Designing a minibinder against a Rap1a immunity protein domain

The starting design is a 70-residue minibinder with four helices, which lies across a mostly helical surface of a Rap1a immunity protein domain-containing protein from Pseudoalteromonas.

Target sequence: MYKIGVCLTFLFSTHFTAANENNGMAACLSLYQIAASAIDYKAKGKSKQEMLAPLPDKQKIENDDQTVPSAIIALNMYDIIDEIYDYDTLPIAVYAPYASEKCLRRVDGKPIKPYRKAHPQLQQCAKLTRSKAMLECAFAVVNQV

Starting design: MSLAEQFREALRRATDEQVEKFIEILRKIFDKAFEKLGGSGEITDETLEEIVEGLRSVLEELEELEAEEQ

Backbone model:
């Protein structure tokens, strides 16, 4: 008798309670929700300026400690808004995992491909029919520099 | 295993249907992060934990649905 479905829940629970040292990683994972919300707001007619207005001053963040979670989120929100407004908008199943993985890669000190180069590759991911395939494709695009 | 790796692995083990439900939930979640960041300025460790805990809860619900299929 196998009770395999319970193992994932226990691993998930124990690691979240021990995750204080992973504040940069948690900030990056929050971008799944933030990116999805930004796409939804654009679809509902919010302007780029309305999306930028509540953000902290970018220059102040760049001149201060960029390793704190709030700075990580704010700088990536500037990227997210620029990307979803200046390029053809991608499905959430492609863009949310892209935004989070890019953040994680940057925190790890790894090189990031410019969005001008990434966007056409992500557009190919958007042609896939299953959300899981889109998500896996986006992961691959981020990790191929 | 890091938090990021655990999250990736949970998504990779999820079925196509579970990932579709995860994406649908992302569309429906209120944008509390935008309000907290823009309104009072600072995202706290508590706010980050709430966002990540919400995502964890979604994955747990999807895992429970998988267990019910046996």
């Amino acid at each position: 008798m196998y009770k395999i479905g319970v193992c994932l829940t226990f691993l998930f629970s124990t690691h979240f309670t021990a995750a204080n040292e992973n504040n940069g990683m948690a900030a990056c994972l929050s971008l799944y929700q933030i990116a999805a919300s930004a796409i939804d707001y654009k679809a509902k007619g919010k302007s780029k300026q309305e999306m930028l207005a509540p953000l902290p001053d970018k220059q102040k963040i760049e001149n201060d400690d960029q390793t704190v979670p709030s700075a990580i989120i704010a700088l990536n929100m500037y990227d997210i808004i620029d990307e979803i407004y200046d390029y053809d908008t991608l499905p959430i199943a492609v863009y949310a995992p892209y935004a989070s993985e890019k953040c994680l890669r940057r925190v790890d000190g790894k090189p990031i491909k410019p969005y001008r180069k990434a966007h056409p590759q992500l557009q190919q991911c958007a042609k896939l029919t299953r959300s899981k395939a889109m998500l896996e494709c986006a992961f691959a695009v981020v990790n191929q520099v | 295993m890091s938090l990021a790796e655990q999250f990736r692995e949970a998504l990779r083990r999820a079925t196509d249907e579970q990932v579709e439900k995860f994406i649908e939930i992302l569309r429906k979640i209120f944008d509390k992060a935008f309000e907290k960041l823009g309104g009072s300025g600072e995202i706290t460790d508590e706010t980050l934990e709430e966002i990540v805990e919400g995502l964890r809860s979604v994955l747990e619900e999807l895992e429970e649905l998988e267990a019910e299929e046996q």

The binder's first helix rests Phe7 and Leu11 on the target's Tyr32, while its Arg8 forms a salt bridge with target Glu101. The second helix reaches target Ile92, Ala93 and Ser131, the third covers target Ile34 and Met77, and the fourth runs along target Ala26, Leu29 and Ser30.

All structures and binding effects here are computed, and none has been measured. Each candidate makes substitutions in the running best, initially the starting design, and is compared with it.

1. What do A4L and L48F do together? Prediction: the candidate ranks lower. In the starting design, binder Ala4 touches target Leu104, and binder Leu48 sits against target Ala27 and Pro69. Both replacements are bulkier and might crowd these sites, but the candidate has no reliable pose in which to check.

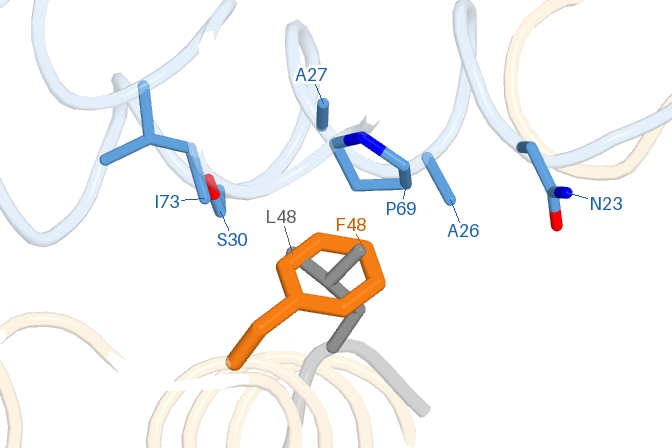
L48F near target Ala27 and Pro69, with the old side chain in gray, the new one in orange and target residues in blue. These views use one predicted model apiece and draw its polar contacts as dashes; the text follows the consensus of the predictions, so the two can differ.

2. How does the second helix respond to E20Y and F22I? Prediction: a large loss, with no dependable pose. Binder Glu20 normally hydrogen-bonds to target Ser131, and binder Phe22 rests on target Tyr32. Losing the carboxylate, the aromatic ring or both could be responsible.

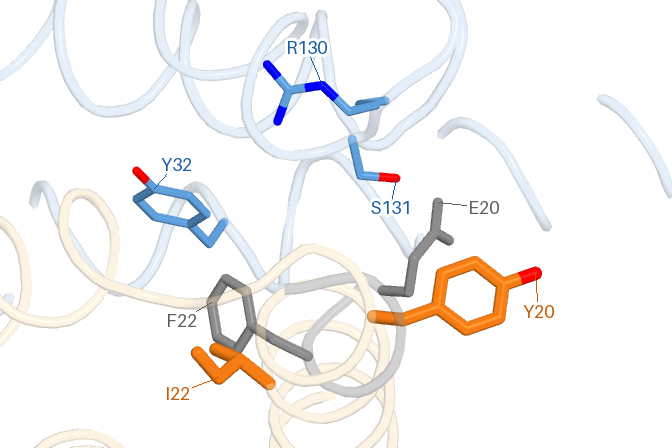
E20Y and F22I, with target Tyr32, Arg130 and Ser131.

3. What follows from A10E with E20R? Prediction: the pair is damaging, and the binder's placement becomes uncertain. Binder Ala10 has no stable contact to lose. Position 20 becomes positive near target Arg130, which may be unfavorable, though the two substitutions cannot be judged separately.

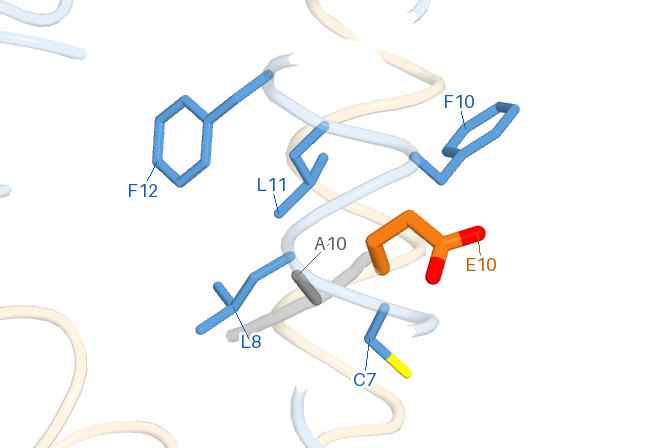
A10E, with target Cys7, Leu8, Phe10, Leu11 and Phe12.

4. What does L55M do in the fourth helix? Prediction: it is tolerated, with little change in rank. The flexible methionine keeps the leucine's contact with target Leu29 and adds target Tyr32. The pose shifts, however, and binder Arg27 leaves target Ile92, which may offset the addition. Leu55 stays.

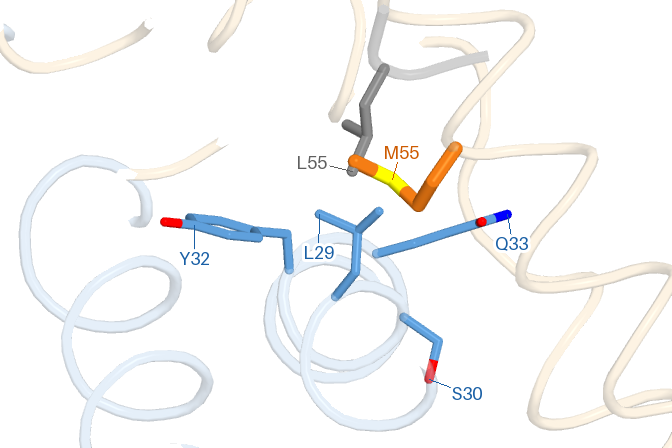
L55M, with target Leu29, Ser30, Tyr32 and Gln33.

5. How does L3F fare at the start of the first helix? Prediction: the rank is essentially unchanged. Binder Leu3 touches target Ala26 and Leu29, whereas the phenylalanine keeps only Leu29. Binder Arg8 also stops packing against target Glu101. The larger side chain finds no new partner and is not kept.

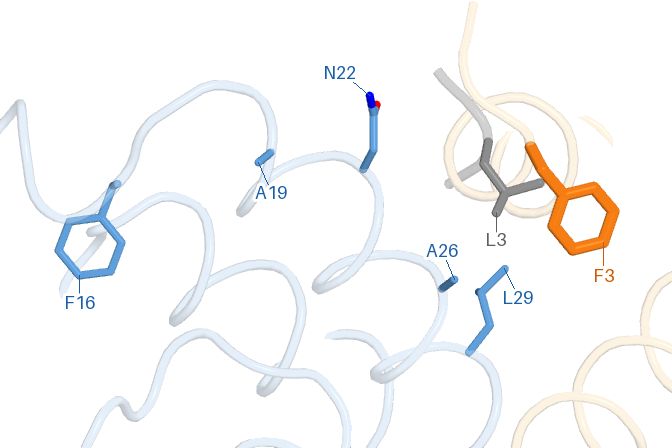
L3F, with target Phe16, Ala26 and Leu29.

6. What is the effect of E60A? Prediction: neither a gain nor a loss. Binder Glu60 only grazes target Thr9, and the alanine has no lasting contact, so this position appears peripheral. Binder Phe34 picks up target Ser37 elsewhere, but the running best stands.

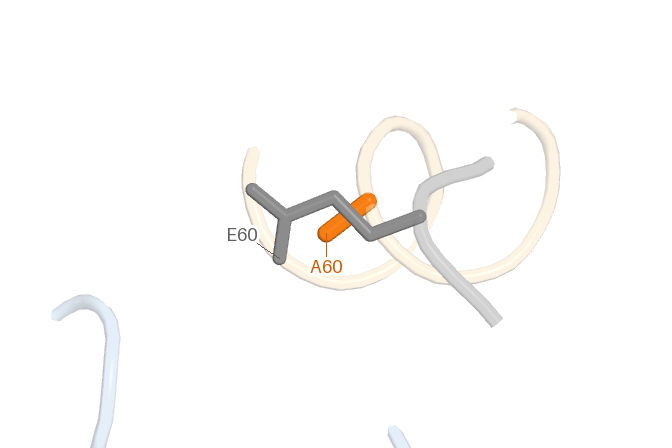
E60A, with the old binder laid onto the new pose and no target residue near enough to draw.

7. What happens with D31I, in the loop after the second helix? Prediction: the candidate ranks about level. Binder Asp31 lies against target Tyr41, while the isoleucine instead hydrogen-bonds through its backbone to target Ser37. Binder Ala33 loses target Ile34. The acidic side chain seems dispensable, but the substitution is not adopted.

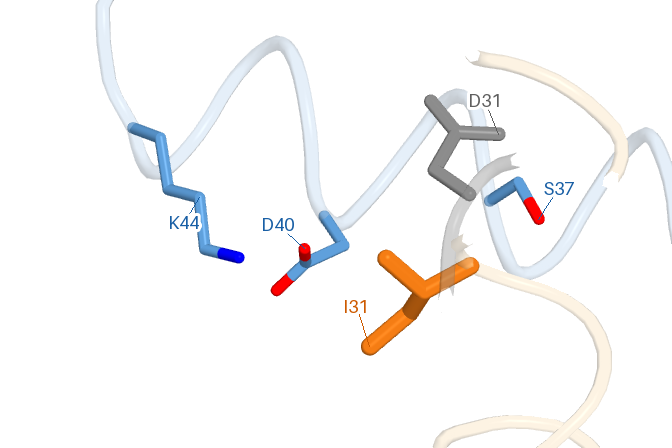
D31I, with the old binder laid onto the new pose beside target Ser37, Asp40 and Lys44.

8. Where do V19A and F30V leave the design? Prediction: it ranks far lower and has no trustworthy pose. Binder Val19 normally packs against target Ser131 and Lys132, while binder Phe30 just brushes target Gln33. Both substitutions remove hydrophobic bulk, which could weaken the interface or the binder's own fold.

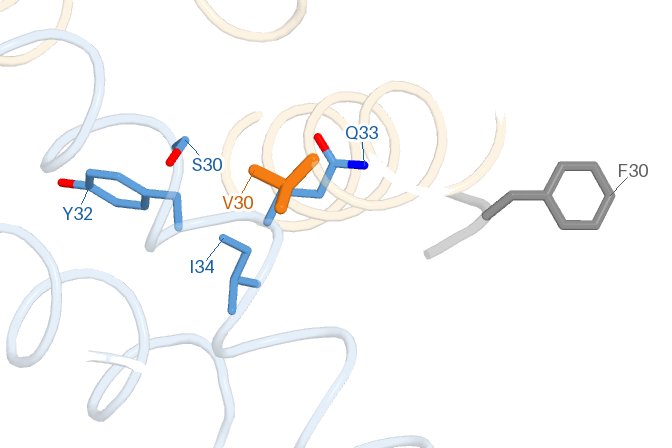
F30V, with the variant laid onto the earlier pose beside target Ser30, Tyr32, Gln33 and Ile34.

9. What comes of combining L26W and D45Y? Prediction: this is strongly damaging. Binder Leu26 fits against target Tyr32 and Gln33, and binder Asp45 skims target Asn23 and Pro69. Tryptophan may be too large for such a central site, but with two substitutions and no settled pose, that remains a guess.

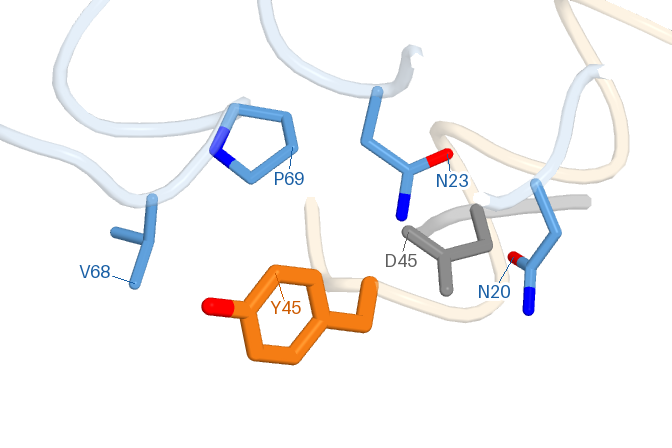
D45Y, with the variant laid onto the earlier pose beside target Asn23, Val68 and Pro69.

10. What about V19I with F22V? Prediction: a loss, with the pose unresolved. The binder's side chain beside target Ser131 and Lys132 grows, and the one on target Tyr32 shrinks. As in candidate 2, a beta-branched residue replaces binder Phe22, suggesting that the ring matters, although it is never changed alone.

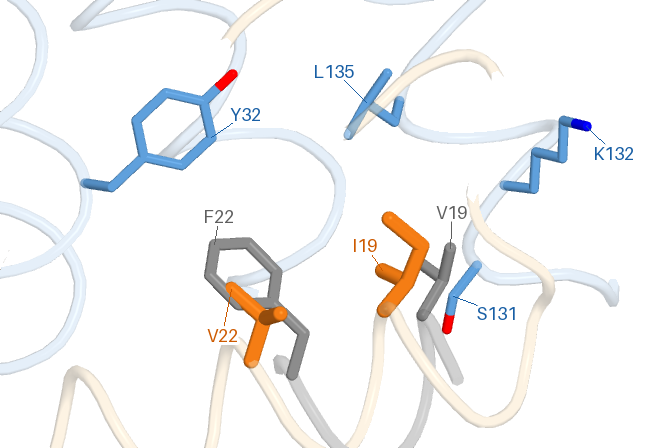
V19I and F22V, with target Tyr32, Ser131, Lys132 and Leu135.

11. How do I23F and R56Q compare with the running best? Prediction: the candidate ranks higher, and both substitutions are carried forward. Binder Ile23 reaches target Ile92 and Ala93. The phenylalanine keeps these and adds target Tyr32, Pro97, Ser131 and Leu135, apparently filling a largely hydrophobic pocket. Binder Gln56 gives up the arginine's contact with target Phe12, while binder Arg12 gains a salt bridge to target Glu136 and packing on Phe139. The ring is the likelier contributor, though its effect is not isolated.

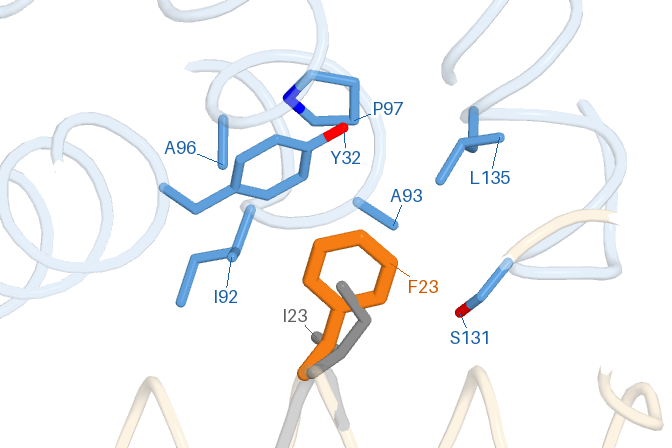
I23F, with target Tyr32, Ile92, Ala93, Pro97, Ser131 and Leu135.

12. What do A4Y and G38M bring about? Prediction: a gain, so both join the running best. Where binder Ala4 meets only target Leu104, the tyrosine also packs against target Met25, Cys28, Leu29, Ser100 and Glu101, hydrogen-bonding to the last two. A ring with a hydroxyl tip plausibly suits this partly polar pocket. Binder Met38 rests on target Pro54, which the glycine hardly reaches, and may share the credit. Binder Leu3 and Arg8 give up some packing.

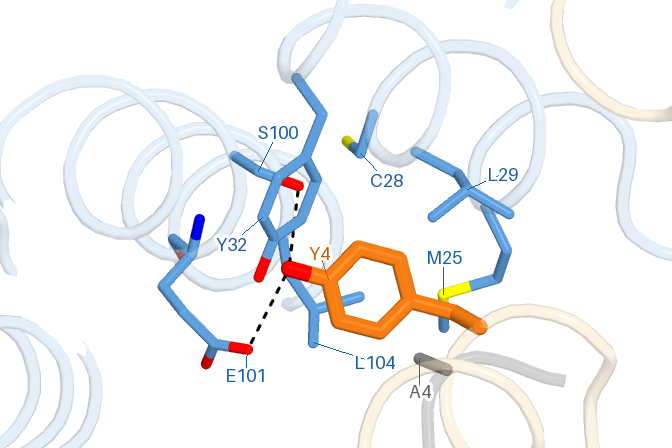
A4Y, with target Met25, Cys28, Leu29, Ser100, Glu101 and Leu104.

13. What results from E20M and D31E? Prediction: the design ranks lower. Binder Glu20 hydrogen-bonds to target Ser131, but the methionine makes only glancing contact. At binder position 31, aspartate and glutamate both pair with target Lys44 and sit near the like-charged target Asp40. The lost hydrogen bonding is therefore the more evident explanation, though an unproven one.

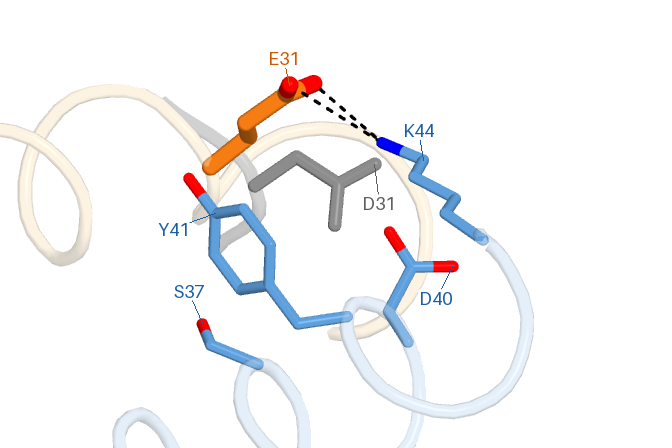
D31E, with target Ser37, Asp40, Tyr41 and Lys44.

14. How does the interface respond to L55Y? Prediction: the substitution is damaging. Binder Leu55 now touches target Leu29 and Tyr32, and the tyrosine retains only Leu29. Binder Leu11, Arg12 and Arg27 also lose packing on target Tyr32, Phe139 and Ile92, respectively. Since methionine is tolerated here, the site seems to prefer an aliphatic chain to a rigid, polar ring.

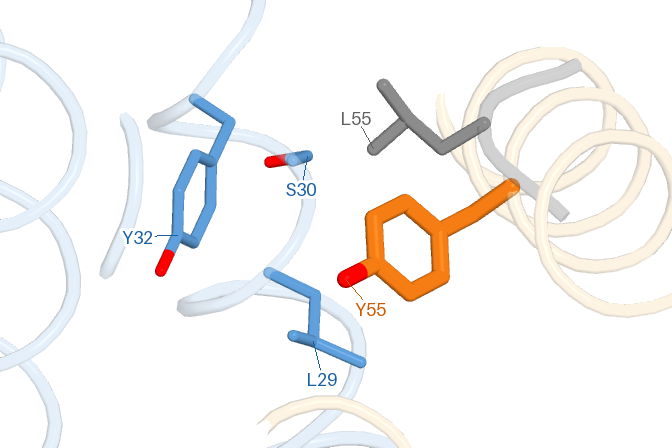
L55Y, with target Leu29, Ser30 and Tyr32.

15. What does L37I do in the third helix? Prediction: it is advantageous and is kept. In the running best, binder Leu37 leans on target Ile34, whereas the isoleucine meets target Met77. Binder Asp31 gains a hydrogen bond to target Ser37, binder Met38 reaches target Tyr41, and binder Ile43 reaches target Ala74. The side chains are the same size, so the different branching probably seats this region better.

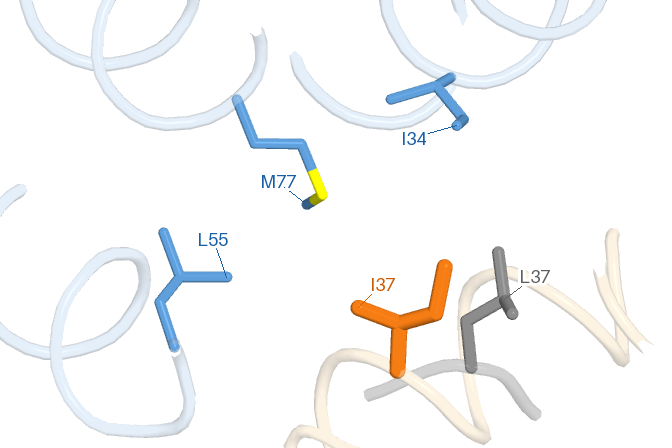
L37I, with target Ile34, Leu55 and Met77.

16. How do E20Y and F34R fare together? Prediction: the rank falls steeply, and no reliable pose emerges. Binder Phe34 normally nestles among target Ile34, Ser37, Ala38, Tyr41 and Met77, where burying a charge would probably be costly. E20Y also removes the carboxylate that bonds to target Ser131 and appears in an earlier large loss, so either substitution could contribute.

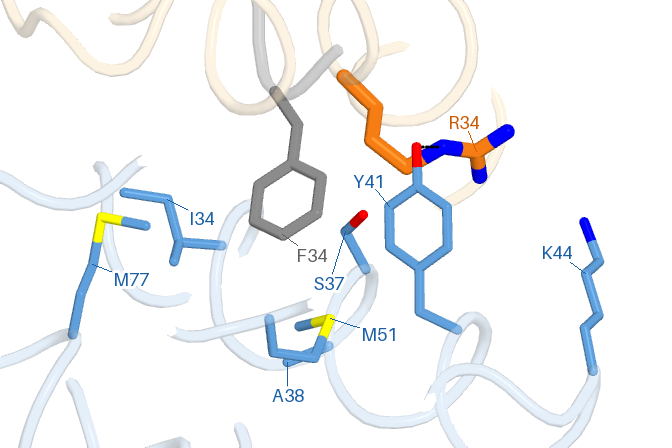
F34R, with target Ile34, Ser37, Ala38, Tyr41 and Met77.

17. What is the outcome of R27E with S40T? Prediction: a gain, and the pair enters the running best. Binder Glu27 touches target Ile92 just as the arginine does, and binder Thr40 drops the serine's faint contact with target Pro54. Binder Val52 gains target Leu29 and Ser30, while binder Leu55 loses target Leu29 and binder Glu20 loses its hydrogen bond to target Ser131. These contacts do not clearly explain the result.

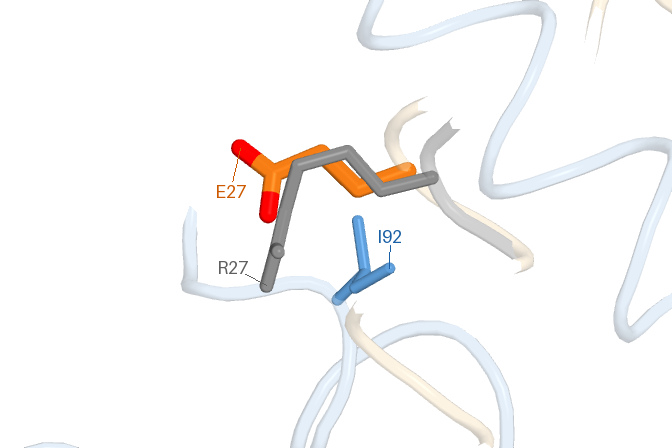
R27E, with target Ile92.

18. What changes with R12E and E60L? Prediction: the pair is tolerated, ranking about the same, and is not retained. Binder Glu12 loses the arginine's salt bridge to target Glu136 and its packing on Phe139, but keeps the backbone hydrogen bond to target Lys132. Binder Leu60 makes no steady contact, much like the earlier alanine. The salt bridge thus appears optional.

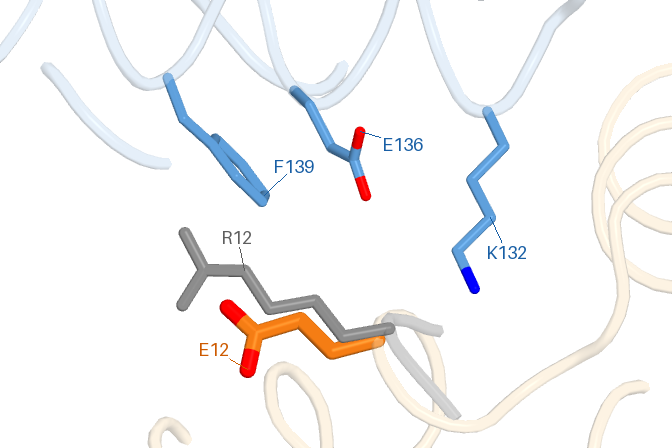
R12E, with target Lys132, Glu136 and Phe139.

19. What effect do Y4T and E35Y have? Prediction: a large loss. Binder Thr4 touches target Leu104 and hydrogen-bonds to the backbone of target Met25, but lacks the tyrosine's broad packing and its bonds to target Ser100 and Glu101. Binder Tyr35 rests on target Tyr41, which the glutamate only brushes. Elsewhere, binder Arg12 loses target Glu136 and Phe139, while binder Glu20 and Phe22 regain target Ser131 and Tyr32. Vacating the tyrosine's pocket is the most plausible cause, though the substitutions are not separated.

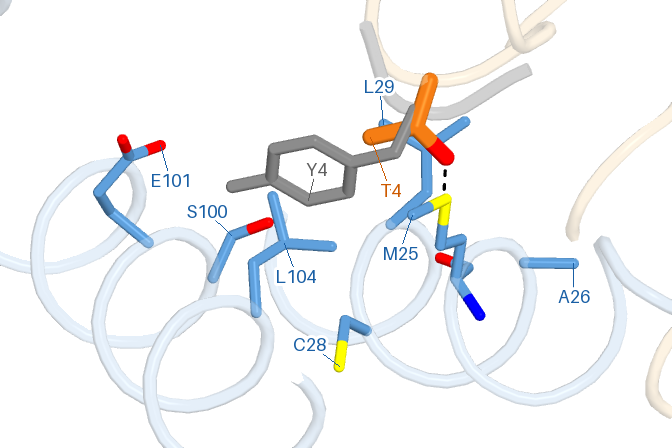
Y4T, with target Met25, Cys28, Leu29, Ser100, Glu101 and Leu104.

The overall best is candidate 17, which carries A4Y, I23F, R27E, L37I, G38M, S40T and R56Q. It ranks far higher than the starting design, and its interface is predicted with confidence.

Final design: MSLYEQFREALRRATDEQVEKFFEILEKIFDKAFEKIMGTGEITDETLEEIVEGLQSVLEELEELEAEEQ

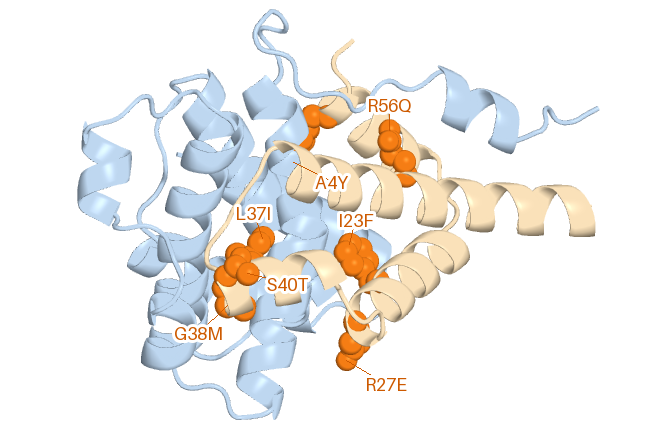
The final complex, with the target in pale blue, the binder in pale orange and side chains that differ from the start as orange spheres.

What does this target want from a binder? The predictions favor aromatic side chains at three sites. Binder Tyr4 packs between target Met25, Leu29 and Leu104 while hydrogen-bonding to Ser100 and Glu101. Binder Phe23 occupies the pocket lined by target Tyr32, Ile92, Pro97 and Leu135. Binder Phe34 covers target Ile34, Tyr41 and Met77, supported by binder Ile37 and Met38. Of these, only Ile37 shows a predicted gain on its own.

Around target Leu29 and Tyr32, the favored design retains the binder's hydrophobic Phe7, Leu11, Phe22, Leu26 and Leu55, with methionine tolerated at position 55. Glutamate is the safest choice at binder position 20, since every candidate replacing it ranks lower, even though its hydrogen bond to target Ser131 is absent from the final model. Binder positions 3, 12, 31 and 60 appear more forgiving.

The predictions argue against tyrosine at binder position 55. Less directly, because the evidence comes from paired substitutions, they discourage a small residue at position 4, a beta-branched one at 22, tryptophan at 26, a charge at 34, and shrinking Val19 and Phe30 together.